Reshaping a nanobody against a bacterial Nudix hydrolase domain

The surface this nanobody covered in the models was a patchwork of strands, loops and short stretches of helix, with aromatic side chains set among charged and polar ones. It belonged to a bacterial Nudix hydrolase domain-containing protein. Every structure and every change in binding described here was computed, and none was measured at the bench.

The target sequence: MIPIRCKTVSGVALSTIDGETKLLVMKRVKGGFWCHVAGTVEAGETGWQTIIREFGEETGIRVCELYTAHYLEQFYESASNTVEVVPVFVVYCPPNQVVTLNDEHTEYRWCTLAEAKALVSFPGQQALYDHLWHYFVENSPSALMRVAMTP

The starting nanobody: QVQLQESGGGLVQPGGSLTLSCAASGYTSSIVSRGWFRQAPGKENEGVAAIVTSNGIITYADSVKGRFTISRDNAKDTVYLRMNSLKPEDTAIYYCASVTPVGNQYDFEDYWGQGTQVTVSS

Structure prediction before any mutation:
């Protein structure tokens, strides 16, 4: 039996920076590797409430337009013998979105698709970015994927 | 589990050089980043250098740029810190560290070695 765990959500912010659509990645203090926003679901939170909180904490971004990516990051983690499932969200930001990092990250970068794929450490993140670019940048997402952020 | 063993510390005169080694053993295939931290007496831990396993991206603290070089030998699961132009303020315990996913690629655990002393005489 291989346990399935679904304790973490992740999210990718999109903004138009100097006329070009870019996605946000940040460099972790520990380890010096790049990633996008993610965090553990706390007691009493839904997944979409979690990603809103994590964006605020990690980047200072106030989430106003949120979609499900219709994508689950999935992978087998051999060290723990688990299948990990991570629901993914997309945040549309105003042009030239300001970012204010907390002390968990040393720097951030608004990246083209190619730049982001070169910076991140996991193949699944590269595949995720291809999916997001196709459905959320090159095309408009379905309204059915939009998260209704009302209590 | 990942186990880390530092070596190569010692006493050196200002302006001298020293190379630290960190051998990793155990379940090393999941390591995403390897690096070095240091702690001087009465000071907080300072990240010194790190190298990302998948793409080789290297980070240095501003205080050591141009003087220290991190490198790796994947065949030996070993990372090195070559320290040149050493200064008295580089005196510290140097710890090898690795970053490994814990259950998913967004939740990580640090593994640390026992530390090796570097003393730069003033």
């Amino acid at each position: 039996m291989i346990p399935i765990r679904c304790k973490t959500v992740s999210g990718v912010a999109l903004s138009t920076i100097d006329g070009e659509t870019k996605l946000l990645v940040m460099k972790r203090v520990k380890g010096g590797f790049w990633c996008h926003v993610a965090g553990t679901v706390e007691a009493g939170e839904t997944g979409w409430q979690t990603i809103i909180r994590e964006f605020g904490e990690e980047t200072g971004i106030r989430v106003c337009e949120l979609y499900t990516a219709h994508y689950l990051e999935q992978f087998y983690e051999s060290a723990s013998n688990t299948v990990e499932v991570v629901p993914v969200f997309v945040v549309y930001c105003p042009p030239n979105q300001v970012v204010t990092l907390n002390d968990e990250h040393t720097e951030y970068r608004w990246c083209t698709l190619a730049e982001a794929k070169a910076l991140v450490s996991f193949p699944g993140q590269q595949a995720l970015y291809d999916h997001l670019w196709h459905y959320f940048v090159e095309n408009s997402p379905s309204a059915l994927m939009r998260v209704a952020m009302t209590p | 589990q990942v186990q880390l063993q530092e070596s190569g510390g010692g006493l050196v005169q200002p302006g001298g050089s020293l190379t630290l080694s960190c051998a990793a053993s155990g379940y090393t295939s999941s390591i995403v980043s390897r690096g070095w931290f240091r702690q001087a007496p009465g000071k907080e831990n300072e990240g010194v250098a790190a190298i990302v396993t998948s793409n080789g991206i290297i980070t240095y603290a501003d205080s050591v740029k141009g003087r220290f070089t991190i490198s790796r030998d994947n065949a030996k699961d070993t990372v090195y810190l070559r320290m040149n132009s050493l200064k008295p303020e580089d005196t510290a315990i140097y710890y090898c560290a690795s970053v490994t996913p814990v259950g998913n690629q967004y939740d990580f655990e640090d593994y640390w070695g026992q530390g090796t002393q570097v003393t730069v005489s003033s």

Residues are numbered sequentially along each chain, without an antibody numbering scheme, and mutations always refer to the binder. At the start, the binder's CDR1 lay against the target's G31, F33 and F122, and CDR2 ran past the target's K27 and L119. CDR3 reached across the strands, placing Y106 among the target's T8, S10, H36, A38, E73 and V86. A script chose the mutations, and each candidate was made from, and compared with, the best design so far, called the working design.

1. One change was made to the binder, N104->S in CDR3, and the predicted outcome for binding was a decline. Asparagine had hydrogen-bonded to the target's T8 while resting against F75 and E84. Serine kept the bond but lost the packing, probably because it was too short. The starting sequence remained the working design.

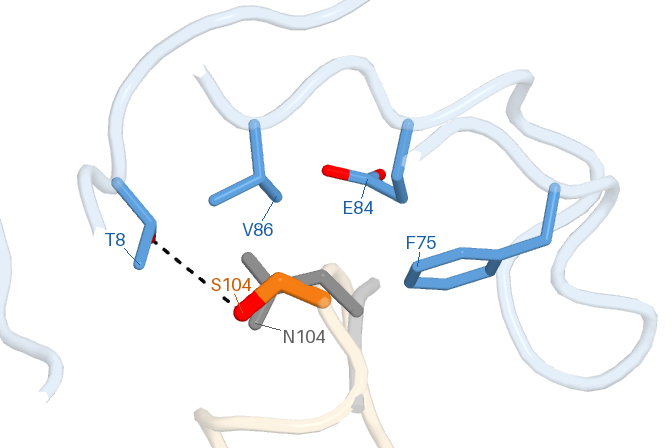
N104->S near the target's T8, F75, E84 and V86, with the old side chain gray, the new one orange and target residues blue. Only one of the repeated predictions is pictured each time, with dashes for its possible hydrogen bonds; the text counts only contacts that most of the models share.

2. In the presence of V32->I and F108->V, predicted binding appeared enhanced. Isoleucine sat against the target's F33 and F122, as valine had. At binder position 108, the smaller side chain gave up the target's R28, F33 and F122 and met K30 instead. The binder's Y106 gained hydrogen bonds to the target's R28 and Q125, suggesting that CDR3 had settled differently. Neither mutation could be credited alone, and both were carried forward.

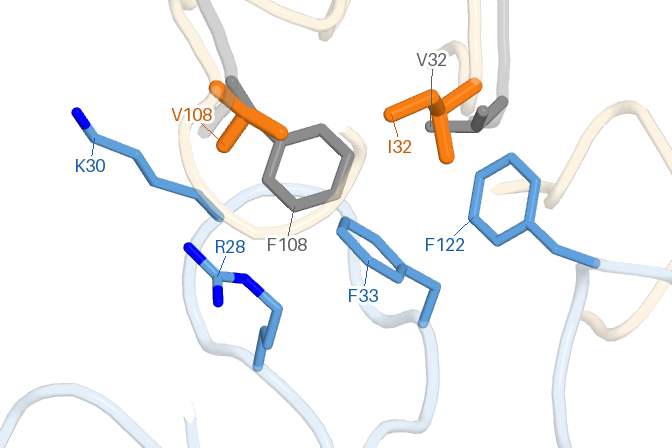
F108->V and V32->I with the target's R28, K30, F33 and F122.

3. With S33->D and D110->E, the binder was predicted to hold the target far less firmly. Its S33 had nestled against the target's G31 and hydrogen-bonded to that backbone, while its D110 had leaned on the target's K30. The mutant could not be placed reliably, so there were no new contacts to compare. Both mutations were dropped.

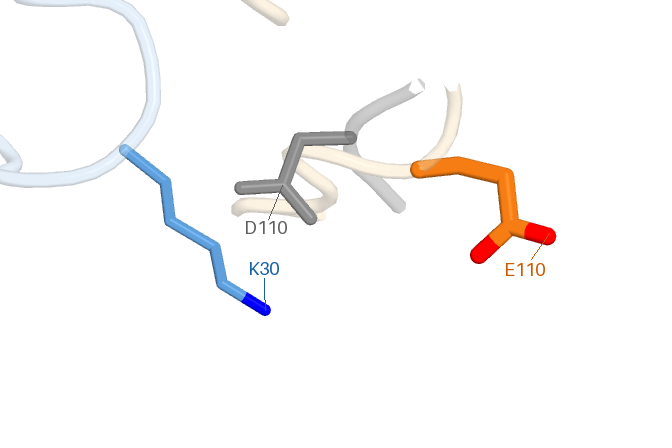
D110->E beside the target's K30, overlaid on the earlier design's pose.

4. Following Y27->D, I57->M and T59->W, predicted affinity fell sharply, and no dependable complex emerged. The binder's Y27 had hydrogen-bonded to the target's S78, I57 had rested on the target's L119, and T59 had hydrogen-bonded to the target's K27. Trading a small hydroxyl-bearing residue for tryptophan could have caused crowding, but any of the three might have been responsible.

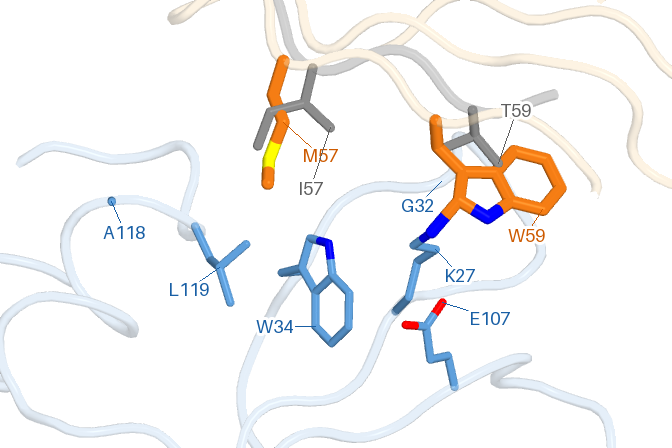
I57->M and T59->W near the target's K27, W34 and L119.

5. Honestly, the Y27->R, V52->Q, N104->S mutant looked like a big step backward in the prediction, with no trustworthy binding position. It included the serine that had already fared poorly and removed the tyrosine beside the target's S78 and A79. It also put a polar amide where the binder's V52 had touched the target's F33, plausibly a poor trade against an aromatic ring.

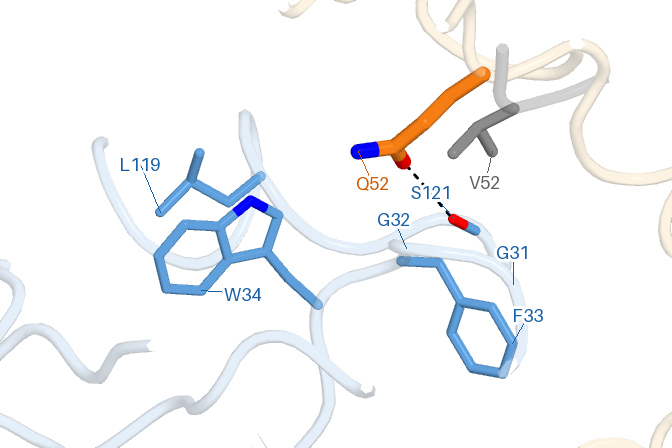
V52->Q near the target's G31, F33, W34 and L119.

6. The I32->V, N55->R variant was expected to bind much less avidly than the working design. The binder's N55 had hydrogen-bonded to the target's backbone at V120, a job that a long, charged arginine may do badly. The reversal at position 32 also trimmed the side chain facing the target's F33 and F122. The modelled complex was too uncertain to separate these effects.

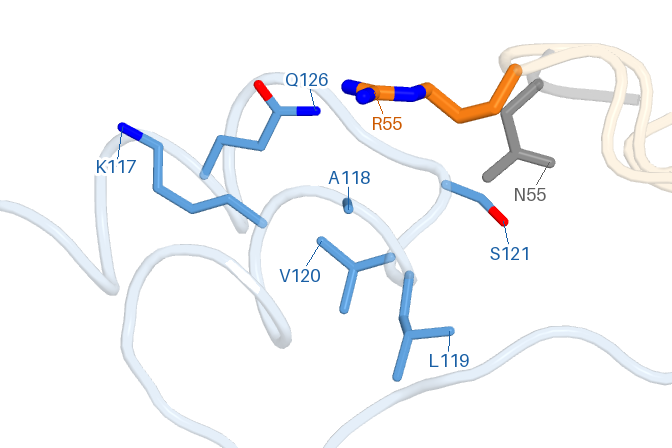
N55->R beside the target's A118, L119, V120 and S121.

7. The binder received S30->N in CDR1, and the predicted result was an improvement. Serine had only grazed the target's E77, and asparagine brushed E77 and A79. Meanwhile, the binder's N104 lost its packing against the target's E84. These contacts did not explain the gain, but the candidate became the working design.

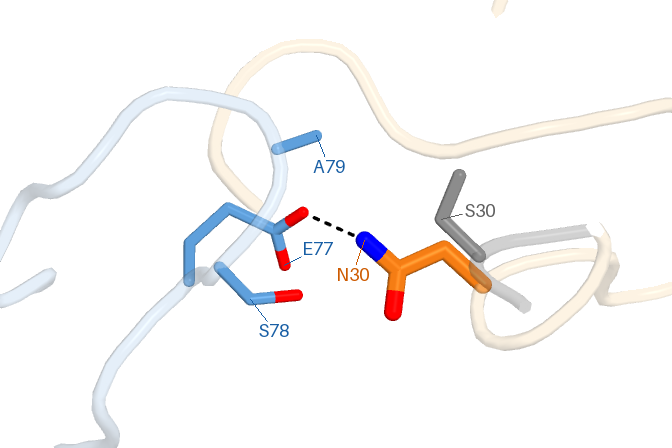
S30->N near the target's E77, S78 and A79.

8. With S33->N present, predicted binding appeared greatly diminished, and the binder had no convincing placement. Serine had fitted against the target's G31 and bonded to its backbone. Because glycine has no side chain, a partner can approach very closely, and even asparagine may have been too large for that gap.

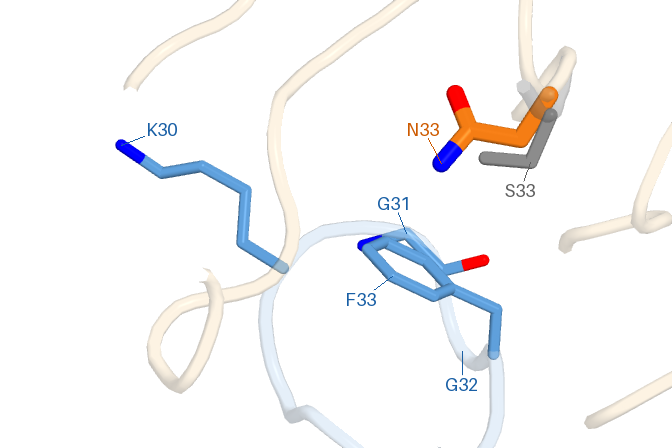
S33->N overlaid on the earlier design's pose, beside the target's K30, G31, G32 and F33.

9. Carrying S33->D alone, the binder gripped the target far less firmly in the prediction, again without a reliable pose. Aspartate is larger than serine and, when charged, cannot donate a hydrogen bond from its side chain, so it likely suited the target's G31 poorly. This mutation might have been enough to sink candidate 3.

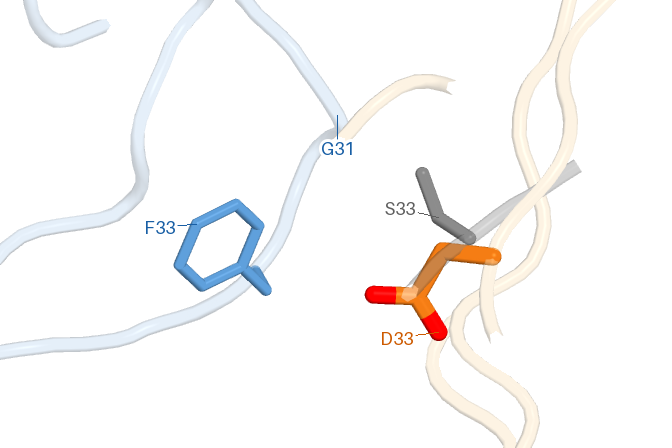
S33->D overlaid on the earlier design's pose, beside the target's G31 and F33.

10. After I32->V, R34->M and V108->F, computed affinity dropped steeply. Binder position 34 made no lasting contact with either side chain, and position 32 still met the target's F33 and F122. Phenylalanine at 108 regained the target's R28 and F122, while the binder's Y106 lost its bond to the target's Q125. This largely undid candidate 2, although an indirect effect of R34->M could not be excluded.

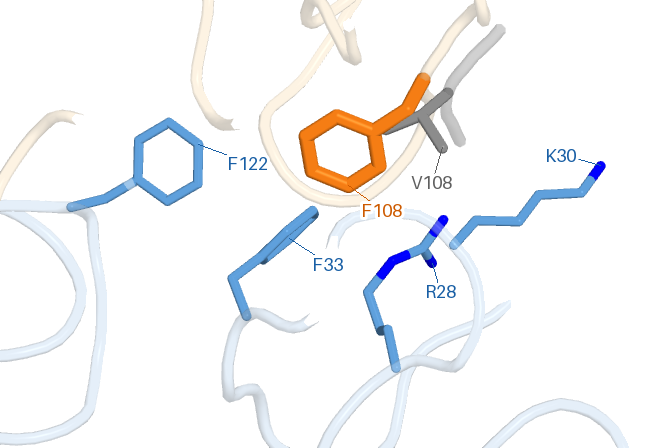
V108->F with the target's R28, K30, F33 and F122.

11. The S33->K mutant, frankly, looked like a major setback in the model, which found no credible placement for it. Neutral, negative and positive replacements had now all fared badly against the target's G31. All were larger than serine, so limited room seemed a better explanation than charge.

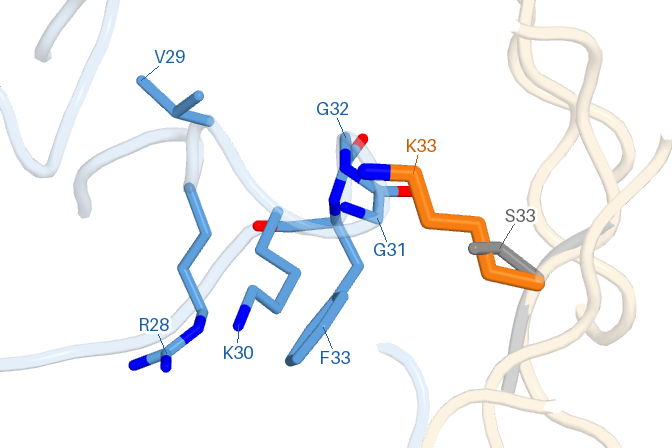
S33->K overlaid on the earlier design's pose, near the target's R28, K30, G31 and F33.

12. The I32->T, V52->I, Y106->W variant was predicted to bind far less avidly than the working design, and its pose was unresolved. The binder's Y106 had hydrogen-bonded to the target's H36, E73 and Q125, a network that a bulkier ring without a hydroxyl would probably disturb. The other mutations both altered side chains touching the target's F33, so the blame could not be assigned.

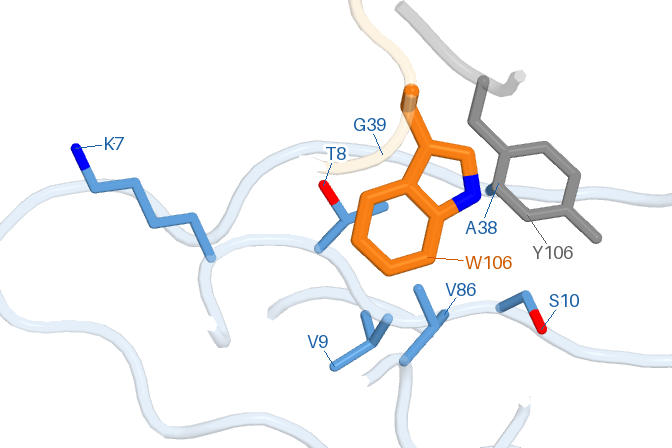
Y106->W overlaid on the earlier design's pose, near the target's T8, S10, A38 and V86.

13. Three changes were made, N30->S, G103->Y and D110->M, and predicted binding improved. Glycine at 103 had scarcely reached the target, whereas tyrosine lay against the target's R5, S80, T82 and E84. The restored serine only skimmed the target's E77 to A79, and methionine loosened the contact with the target's K30. A broad ring filling unused space was the likeliest explanation, though it was not tested alone. All three mutations entered the working design.

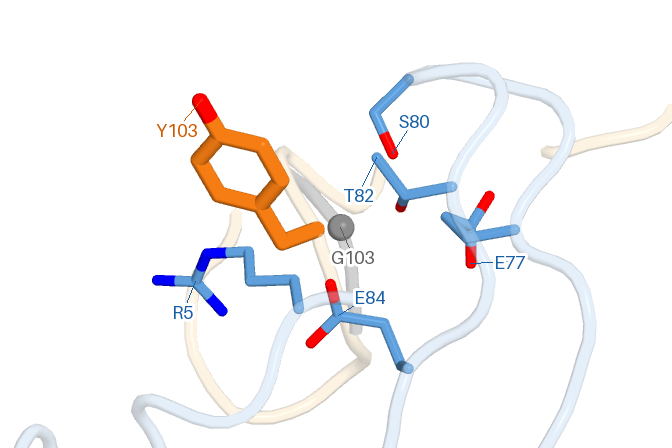
G103->Y among the target's R5, E77, S80, T82 and E84.

14. In the presence of I32->G, Y103->R and Y106->W, modelled binding appeared much weaker, with no dependable pose. Glycine removed the side chain that had met the target's F33 and F122. Arginine put a positive charge where tyrosine had touched the target's R5, and tryptophan again replaced the tyrosine bonded to the target's H36, E73 and Q125. Each was a plausible liability.

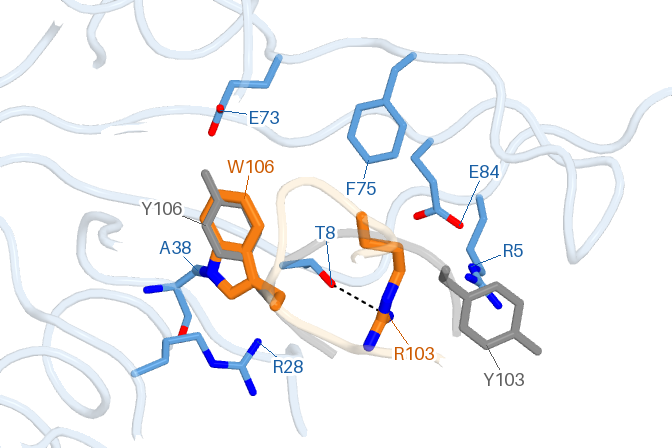
Y106->W and Y103->R near the target's R5, T8, A38, E73 and E84.

15. With A50->Q, Y103->M and Y106->Q, the binder's predicted hold on the target was far looser, and its position was uncertain. Both CDR3 tyrosines gave way to flexible chains, which may not have reproduced their flat packing surfaces. Glutamine also added bulk at binder position 50, where alanine had just brushed the target's G31.

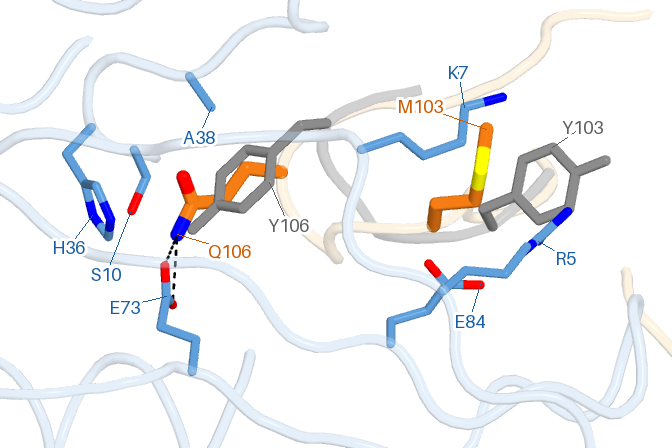
Y106->Q and Y103->M near the target's R5, S10, H36, E73 and E84.

16. Following I32->V, Y103->G and V108->F, expected affinity decreased greatly. Glycine only grazed the patch around the target's R5 and E84 that tyrosine had covered. Valine kept the contacts at binder position 32, and phenylalanine returned to the target's R28 and F122. The binder's Q105 gained a bond to the target's E73, but S54 lost one to the target's S121. The result supported the three replaced residues as a group.

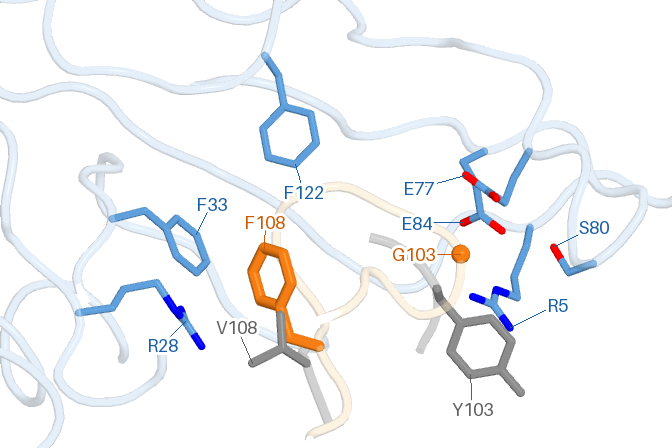
Y103->G and V108->F with the target's R5, R28, F33, S80, E84 and F122.

17. The I57->V mutant honestly looked like a step backward in the prediction. Isoleucine had packed against the target's L119, whereas valine, one carbon smaller, lost that contact and only brushed the target's G32 and W34. The binder's S54 also lost its packing and a hydrogen bond at the target's S121, suggesting that the longer side chain had helped seat CDR2.

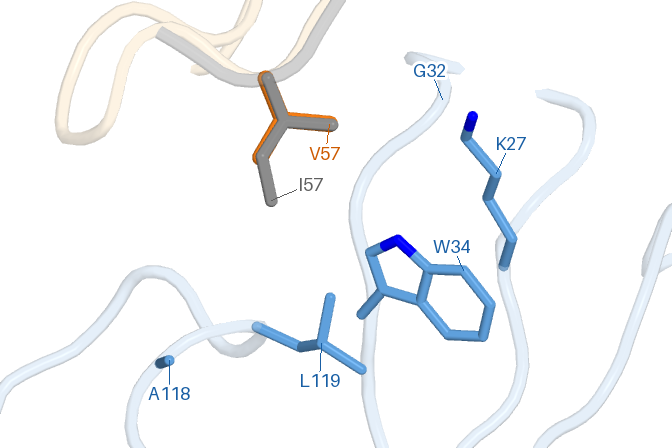
I57->V near the target's K27, G32, W34 and L119.

18. The I32->V, Q105->Y variant was predicted to bind much less avidly than the working design. Tyrosine kept glutamine's contact with the target's F122, added F75 and Q125, and hydrogen-bonded to E73. Valine still touched the target's F33 and F122, but the binder's S54 lost a bond to the target's S121, and Y106 left the target's C35. The contacts offered no clear explanation for so large a drop. Every candidate with I32->V had fared badly, although it never came alone.

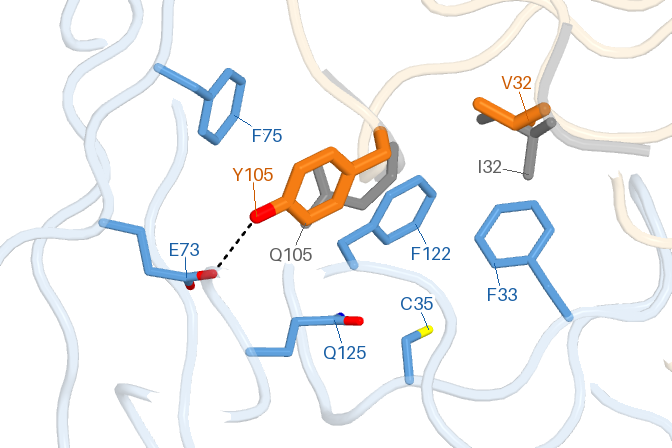
Q105->Y and I32->V with the target's F33, C35, E73, F75, F122 and Q125.

Candidate 13 was the best design overall, with a confidently modelled interface and far better predicted binding than the start. It differed from the starting nanobody by V32->I, G103->Y, F108->V and D110->M.

Its sequence: QVQLQESGGGLVQPGGSLTLSCAASGYTSSIISRGWFRQAPGKENEGVAAIVTSNGIITYADSVKGRFTISRDNAKDTVYLRMNSLKPEDTAIYYCASVTPVYNQYDVEMYWGQGTQVTVSS

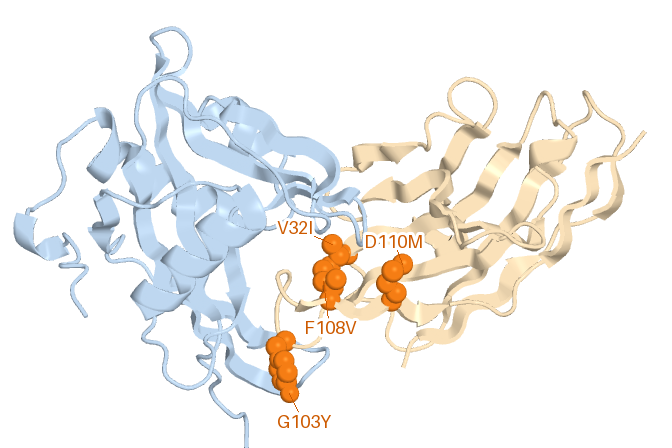
The final complex, with the target pale blue, the binder pale orange and the side chains that differ from the start as orange spheres.

For this target, the predictions favored a small hydrogen-bonding residue against its G31. Serine at binder position 33 filled that role, and larger replacements were costly whatever their charge. They also favored branched hydrophobic side chains: I57 against the target's L119, where valine fell short, and, on evidence from combined mutations, I32, V52 and V108 around the target's F33. The binder's S54, N55 and T59 supplied hydrogen bonds to the target's S121, L119 and K27.

In CDR3, the predictions favored asparagine over serine at 104, reaching the target's T8, F75 and E84. They also favored tyrosines at 103, covering the target's R5, S80, T82 and E84, and at 106, bonding to the target's H36, E73 and Q125, though neither was varied alone. The changes they argued against were enlarging binder position 33, shortening 57 or 104 and, less certainly, shrinking 32, restoring phenylalanine at 108 or replacing either tyrosine.